Engineer: An arginine on a helix of the clostridial transcriptional repressor SdpR lies against this antibody Fv, close to a like-charged binder lysine.

The target sequence: MDLMQVIKALADETRIRMINILRGGDLCVCELETILNINQSNASRHLVKLTNADILKFYKVAKYVYYKINQDALSEFPFLKDIIEKETAKLKMCLADNERLAKYRNSGLSCDDLKVGKSCFK

The starting Fv: VH: QVELVQSGAEVKKPGESLKISCKGSGYNFSFGFIGWVRQAPGKGLEWMGIIYTYESDTRYSPSFQGQVTISADKSISTAYLQWSSLKASDTAMYYCARMGYQYKGGAYDYWGQGTLVTVSS VL: DIALTQPASVSGSPGQSITISCTGTSSDIGKRDYVSWYQQHPGKAPKLMIYEVSKRPSGVSNRFSGSKSGNTASLTISGLQAEDEADYYCSSPTGNGNHRVFGGGTKLTVL

Computed backbone of the complex, before any changes:
């Protein structure tokens, strides 16, 4: 039973921000870094903790690693579904992240663009 | 369920001001963003602009920049489209539509019923 | 004015398949796979039929499919039915900004 691992993995602002923006679809690591405005080492550290708790899964498409919400975790822990779908939307930091995600989604940029240093922010 | 309800039809004279509304329900208003689309009688759809409702950040089509004002009041989950001085050429159906954050490149998945604005002498 | 080019009208008989084209440029349709398609019946609001070139929202019939080649997107409707008679619009984001364009619209007539 991984309940305590799930609870400990959720007890961090950056990890809450990650699962909030992943609610709307899978993102590559570059997208997570850019939308959340965090560096690669910071992102990697938090993604490992979420993956080890089975809250996230990842896969590769071409040269990019994508992260997604693990739907099995939502089935096993219904409270996790409430956090991801309802409670994160009440947080000011997550509302700001949702706006950045929307601007990114609307920009037409992709992981390829981010890898070469293009951005729709600043 | 997600619903966008627009204010009723308007009949106005040239030079008058107007503010029409779009109230969202069934979703977090800061989570789905509001675009405005014009359709002149017998014509196609024209994208006017969008508001990102958390920080009230707006983007306008070049054709409508300076012609209209898009705004929102998130405390009542309502977006607005506003003219300071209407012209006869503003006669059209005006739709609000929600841009879902999940769509790469943006897509408008829920639409209001439309507000018919008629501007004539 | 940057507009996506659609034929003004297309027609087909019940049970046939038809394709509606949407031609843009390398700065919009040709840049990314972000084309969406909207159906509008007379007096009604538009309805999203296809997003991201070829994806269907929940509740949209699999008779509707989308594709893209170069700067041209296509909406294909198979097994035409009378209720498919409507106006159809393509749409795409433009450049790196939060701007969007629609095609001029195509009236589909089911004979």
């Amino acid at each position: 039973m991984d309940l305590m691992q799930v609870i400990k993995a959720l007890a961090d602002e950056t990890r809450i921000r990650m699962i909030n923006i992943l609610r709307g679809g899978d993102l590559c690591v570059c997208e997570l870094e850019t939308i959340l405005n965090i560096n690669q080492s910071n992102a990697s550290r938090h993604l490992v903790k979420l993956t080890n708790a089975d809250i996230l899964k990842f896969y590769k498409v071409a040269k990019y690693v994508y992260y997604k919400i693990n739907q099995d975790a939502l089935s096993e822990f219904p409270f996790l579904k409430d956090i991801i779908e309802k409670e994160t939307a009440k947080l000011k930091m997550c509302l700001a992240d949702n706006e950045r995600l929307a601007k990114y989604r609307n920009s037409g940029l992709s992981c390829d663009d981010l890898k070469v240093g293009k951005s729709c922010f600043k | 369920q997600v619903e966008l309800v627009q204010s009723g039809a308007e009949v106005k004279k040239p030079g008058e001001s107007l503010k029409i509304s779009c109230k969202g329900s069934g979703y977090n208003f800061s989570f789905g963003f509001i675009g405005w689309v014009r359709q002149a009688p017998g014509k196609g759809l024209e994208w006017m602009g969008i508001i990102y409702t958390y920080e009230s950040d707006t983007r306008y089509s070049p054709s409508f920049q300076g012609q209209v004002t898009i705004s929102a009041d998130k405390s009542i989950s309502t977006a607005y489209l506003q003219w300071s001085s209407l012209k006869a050429s503003d006669t059209a159906m005006y739709y609000c539509a929600r841009m879902g954050y999940q769509y790469k490149g943006g897509a408008y998945d829920y639409w209001g019923q439309g507000t018919l604005v008629t501007v004539s002498s | 004015d940057i507009a996506l080019t659609q034929p003004a009208s297309v027609s087909g008989s019940p049970g046939q398949s038809i394709t509606i084209s949407c031609t843009g440029t390398s700065s919009d349709i040709g840049k990314r796979d972000y084309v969406s398609w909207y159906q509008q019946h007379p007096g009604k609001a538009p309805k999203l039929m296809i997003y991201e070139v070829s994806k269907r929202p929940s509740g949209v019939s699999n008779r509707f499919s989308g594709s893209k080649s170069g700067n041209t997107a296509s909406l294909t409707i198979s097994g035409l039915q009378a209720e498919d008679e409507a106006d159809y619009y393509c749409s795409s984001p433009t450049g790196n900004g939060n701007h969007r364009v629609f095609g001029g619209g195509t009236k589909l007539t089911v004979l």

Analyst: That is target R105. Binder residues carry HC or LC, for heavy or light chain, and unprefixed residues are the target's. Numbering is sequential along each chain. Every structure and binding effect here comes from computation, not experiment.

Engineer: Round one is HC M99R/K104R, in CDR-H3. The methionine rests against A102 and N106, and the lysine against R105.

Analyst: It ranks far lower than the start, with no reliable pose. Arginine at HC 99 may crowd the helix, while HC 104 remains positive beside R105.

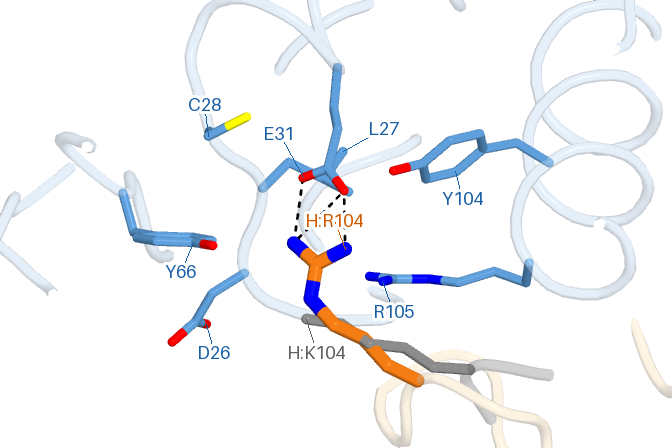
HC K104R near target E31, Y104 and R105, with the old side chain gray, the new one orange and target residues blue. In every panel, a dashed line is a polar contact in that particular model; the discussion ignores those that don't recur across predictions.

Engineer: What about HC Y103H/G106F? Both original residues graze R105, and the glycine also brushes N106.

Analyst: The predicted effect is negative. The geometry is uncertain, but phenylalanine may need room that glycine does not.

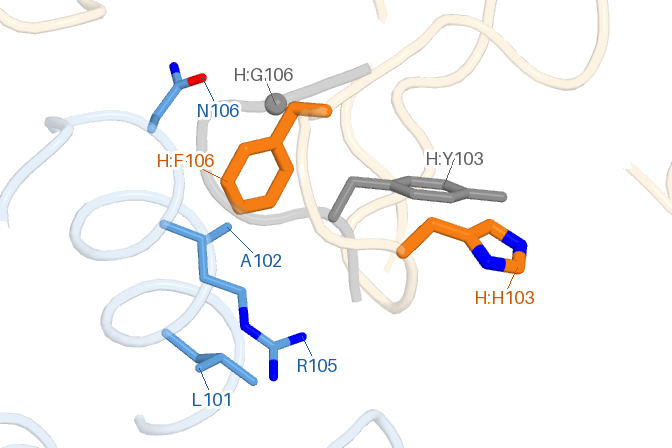
HC Y103H/G106F near target R105 and N106.

Engineer: Next is HC F33I/E55R/G106R. The CDR-H1 phenylalanine contacts E99 and A102, the CDR-H2 glutamate makes a backbone hydrogen bond to E99 despite their like charges, and the glycine skims R105 and N106.

Analyst: It ranks lower and has no dependable pose. Arginine might suit acidic E99, but any such benefit does not carry this combination.

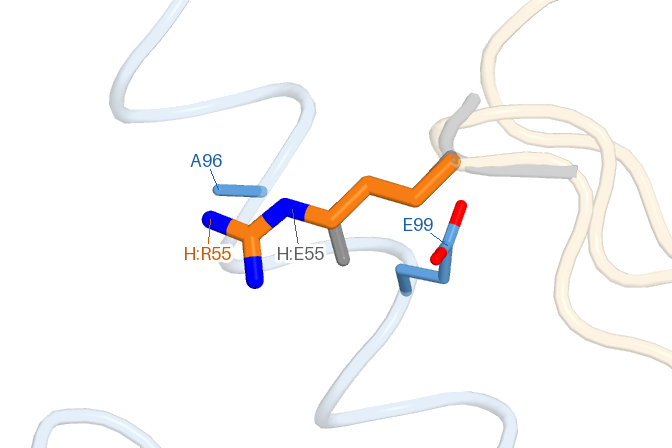
HC E55R, overlaid on the earlier pose, near target A96 and E99.

Engineer: And HC E55N/G105N with LC G97N? HC E55 meets E99, HC G105 hydrogen-bonds backbone to backbone with R105, and LC G97, in CDR-L3, grazes N106 and S107.

Analyst: This is a far poorer predicted binder. Its contacts are unresolved, though either glycine's replacement could strain a loop.

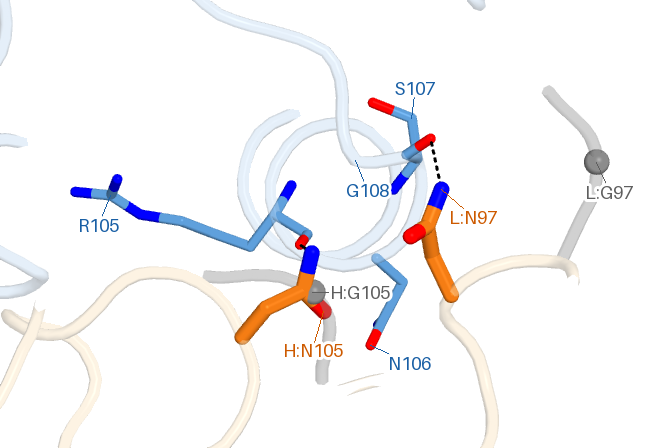
HC G105N and LC G97N near target R105, N106 and S107.

Engineer: Suppose those glycines, beside R105 and N106, change through HC G105R and LC G97M instead?

Analyst: That is predicted to bind much more weakly, again without a trustworthy structure. Both rounds replace both glycines, so neither position can be blamed alone.

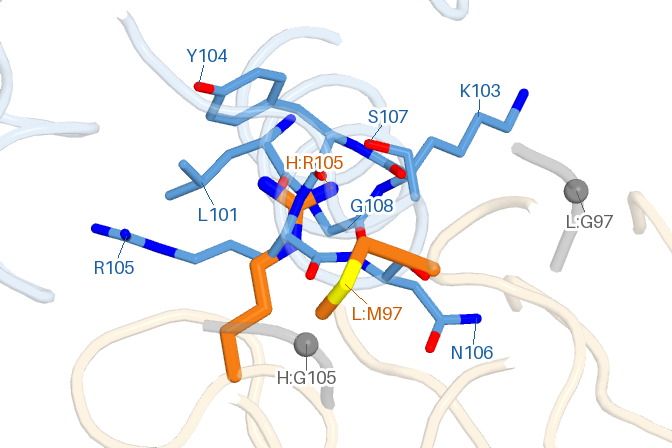
HC G105R and LC G97M, overlaid on the earlier pose, along target L101 to G108.

Engineer: Then comes HC F31Y/M99D/D109A. The CDR-H1 phenylalanine touches N98, the methionine meets A102 and N106, and the CDR-H3 aspartate has no lasting target contact.

Analyst: It ranks far higher and becomes the current lead. HC Y31 reaches R23, L95 and N98, while HC D99 and HC A109 make no steady contact. HC F33 trades E99 and A102 for N106, HC Y54 adds packing against E99, and LC R32 against G108. Tyrosine's ring and hydroxyl may suit that partly polar patch, and the other substitutions may reshape CDR-H3, but their contributions are inseparable.

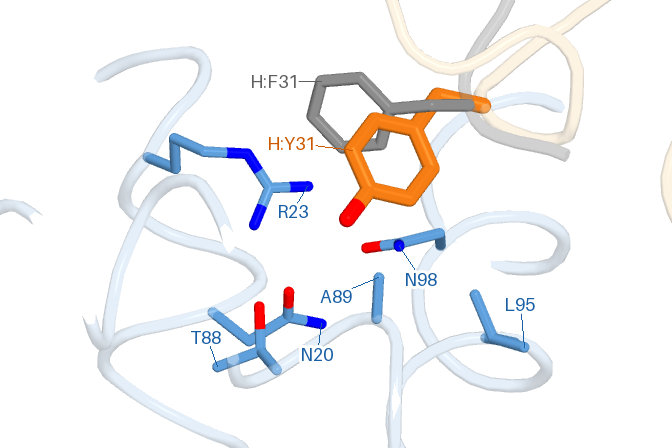
HC F31Y near target R23, L95 and N98.

Engineer: On that lead, what of HC R59S/Y101L with LC R32Y? HC R59 sits near like-charged K103. HC Y101 hydrogen-bonds to R23 and N98, and LC R32, in CDR-L1, contacts G108 and L109 and forms a salt bridge with D113.

Analyst: The set is predicted to diminish binding. Serine makes no steady contact, leucine bonds to R105 through its backbone, and the new tyrosine rests on G108. The lost polar contacts probably outweigh new hydrogen bonds between LC R100 and N106.

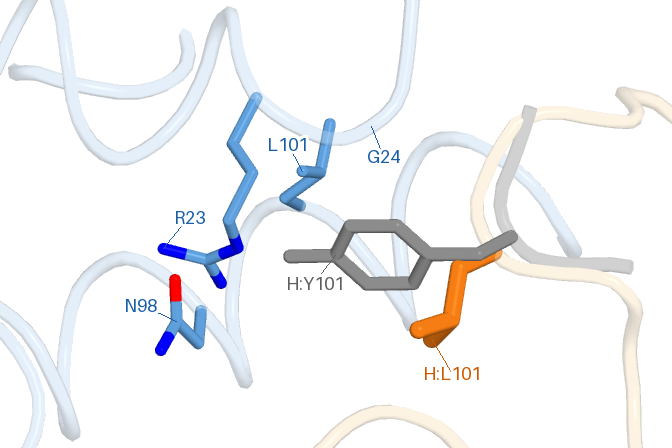
HC Y101L near target R23, G24 and N98.

Engineer: How about HC Y54W/G105P? The CDR-H2 tyrosine lies against L95, A96 and E99, and the glycine has its backbone bond to R105.

Analyst: The pair is predicted to boost binding greatly, and this is now the current lead. The pose shifts: tryptophan contacts A96 and keeps a backbone bond to E99, while proline rests against R105. HC Y31 leaves R23 and N98 for K92 and A96, and HC N28 gains L95. Proline may stiffen the loop and tryptophan may cover the small alanine well, though neither is tested alone.

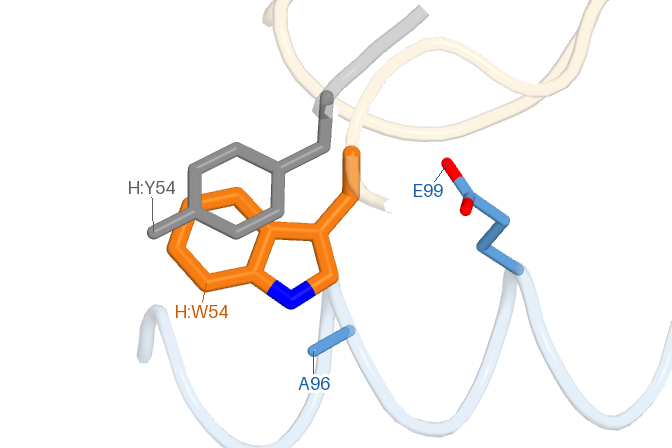
HC Y54W near target A96 and E99, with the old binder overlaid on the new pose.

Engineer: From there, consider HC D99L/Q102S with LC G97H. The aspartate grazes A102, the glutamine contacts R23 and A89, and the glycine skims N106 to G108.

Analyst: It ranks far lower. Leucine meets N106, serine meets N98, and histidine finds no steady partner. CDR-H1 loses contacts with K92, L95 and E99, which suggests that added packing elsewhere cannot offset a loosened grip on the helix.

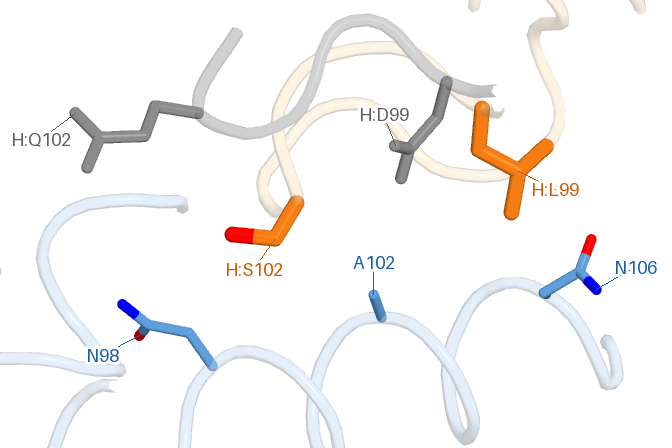
HC D99L/Q102S near target N98, A102 and N106, with the old binder overlaid on the new pose.

Engineer: And HC Y31W/E55Q with LC P93Q? The tyrosine covers K92, L95 and A96, the glutamate now forms salt bridges with R100 and K103, and the CDR-L3 proline touches N106 and G108.

Analyst: The predicted effect is strongly negative, and no convincing pose emerges. Neutral glutamine cannot keep those salt bridges, and the other two replacements may be too bulky.

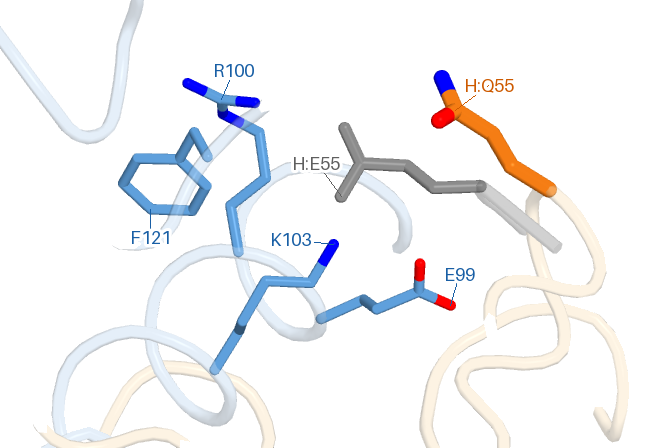
HC E55Q, overlaid on the earlier pose, near target E99, R100 and K103.

Engineer: What follows from HC Y31T/D57S/D99P? HC Y31 covers that same patch, HC D57 in CDR-H2 pairs with K103 and K122, and HC D99 brushes A102.

Analyst: A much poorer predicted binder, with uncertain placement. Losing a ring and two salt bridges is a plausible cause, and proline could also distort the base of CDR-H3.

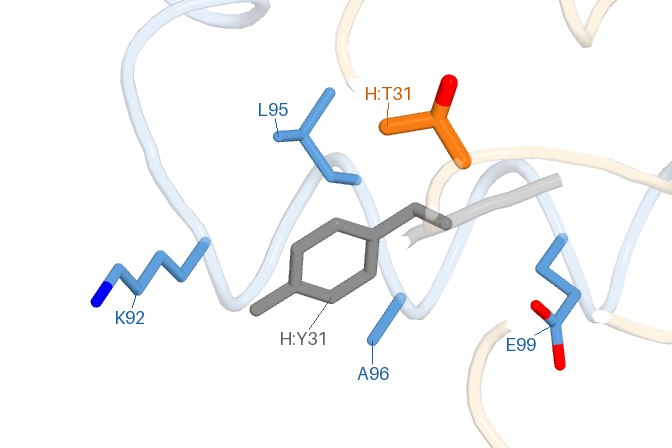
HC Y31T, overlaid on the earlier pose, near target K92, L95 and A96.

Engineer: Take HC F33V/D57N/Y101L. The phenylalanine touches A102, the aspartate holds those two lysines, and the tyrosine now leans on L95.

Analyst: This ranks far lower. No pose is reliable, but removing two aromatic rings and a negative charge could cost both packing and attraction.

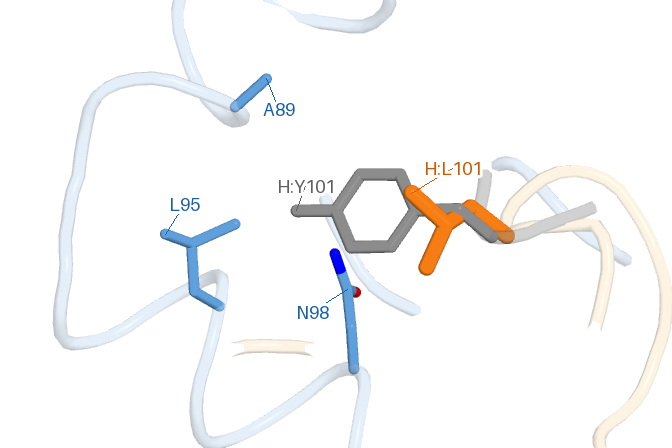
HC Y101L, overlaid on the earlier pose, near target A89, L95 and N98.

Engineer: What about LC Y34Q/R100S? The CDR-L1 tyrosine lies against R105, and the CDR-L3 arginine just reaches N106.

Analyst: It is predicted to bind far more weakly. Glutamine hydrogen-bonds to the R105 backbone, but LC E52 loses its salt bridge to R105, and HC Q102 its packing against R23. The tyrosine ring may help position R105 for that bridge.

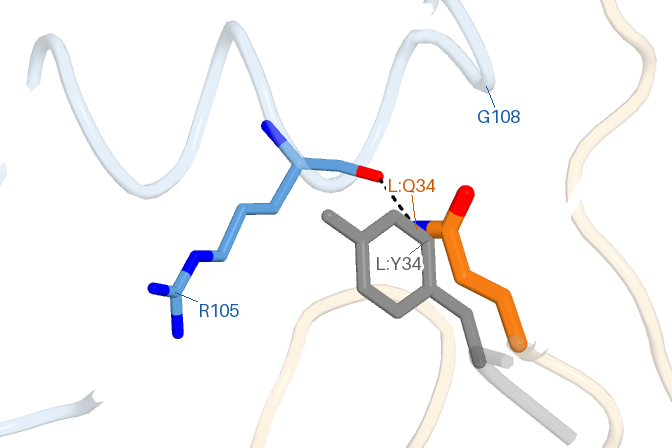
LC Y34Q near target R105 and G108.

Engineer: And HC W54E/P105W with LC E52Q? The tryptophan covers A96, the proline touches R105, and the CDR-L2 glutamate supplies that bridge.

Analyst: The variant ranks lower. HC E54 keeps the backbone bond to E99 but not the A96 contact, while HC W105 touches R105 and bonds to the G24 backbone. The LC E52 bridge disappears, as do the links from HC E55 to R100 and HC T53 to E99. Those losses likely outweigh the new bond.

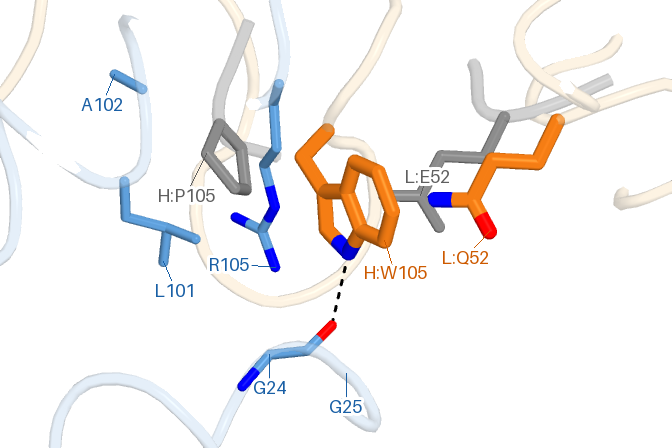
HC P105W and LC E52Q near target G24 and R105.

Engineer: How does HC Y52K/T53R/Y101T fare? In CDR-H2, HC Y52 contacts E99 and K103 and hydrogen-bonds to N106, while the HC T53 backbone bonds to E99. HC Y101 touches L95.

Analyst: It is predicted to diminish binding sharply. The structure is uncertain, but two rings are gone, and the added positive charges may repel K103.

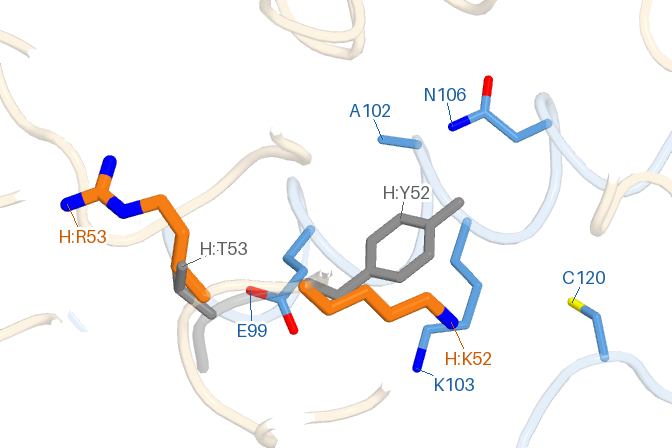
HC Y52K/T53R, overlaid on the earlier pose, near target E99, K103 and N106.

Engineer: Which design ranks highest overall?

Analyst: The one carrying HC F31Y/Y54W/M99D/G105P/D109A, from rounds six and eight. It ranks far higher than the start, and its interface is confidently predicted.

Its sequence: VH: QVELVQSGAEVKKPGESLKISCKGSGYNFSYGFIGWVRQAPGKGLEWMGIIYTWESDTRYSPSFQGQVTISADKSISTAYLQWSSLKASDTAMYYCARDGYQYKPGAYAYWGQGTLVTVSS VL: DIALTQPASVSGSPGQSITISCTGTSSDIGKRDYVSWYQQHPGKAPKLMIYEVSKRPSGVSNRFSGSKSGNTASLTISGLQAEDEADYYCSSPTGNGNHRVFGGGTKLTVL

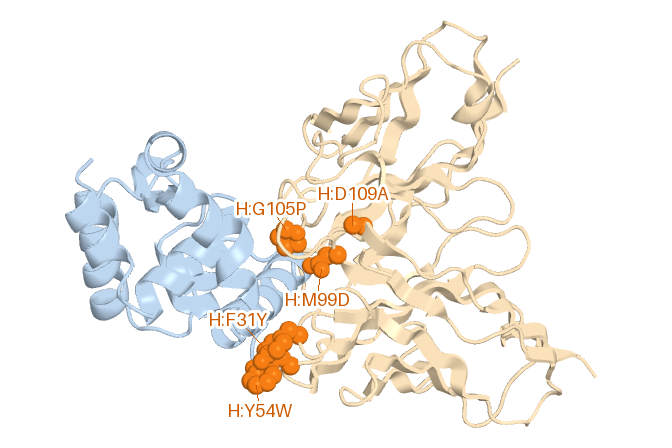
The final complex, with the target pale blue, the binder pale orange and side chains that differ from the start as orange spheres.

Engineer: So what does this target want from a binder?

Analyst: Every round combines substitutions, so individual preferences are inferences. The predictions favor aromatic side chains at HC 31, 33, 52, 54 and 101 along the helical surface from K92 to N106, with backbone hydrogen bonds holding E99. They favor acids at HC 55 and 57, facing R100, K103 and K122. Around R105, they favor proline at HC 105, tyrosine at LC 34 and glutamate at LC 52, with LC R32 making polar contacts nearby. HC D99 and HC A109 belong to the preferred combination, though direct contacts do not explain why.

They disfavor combinations that strip those rings, neutralize those acids, add positive charge to CDR-H2 or enlarge LC G97.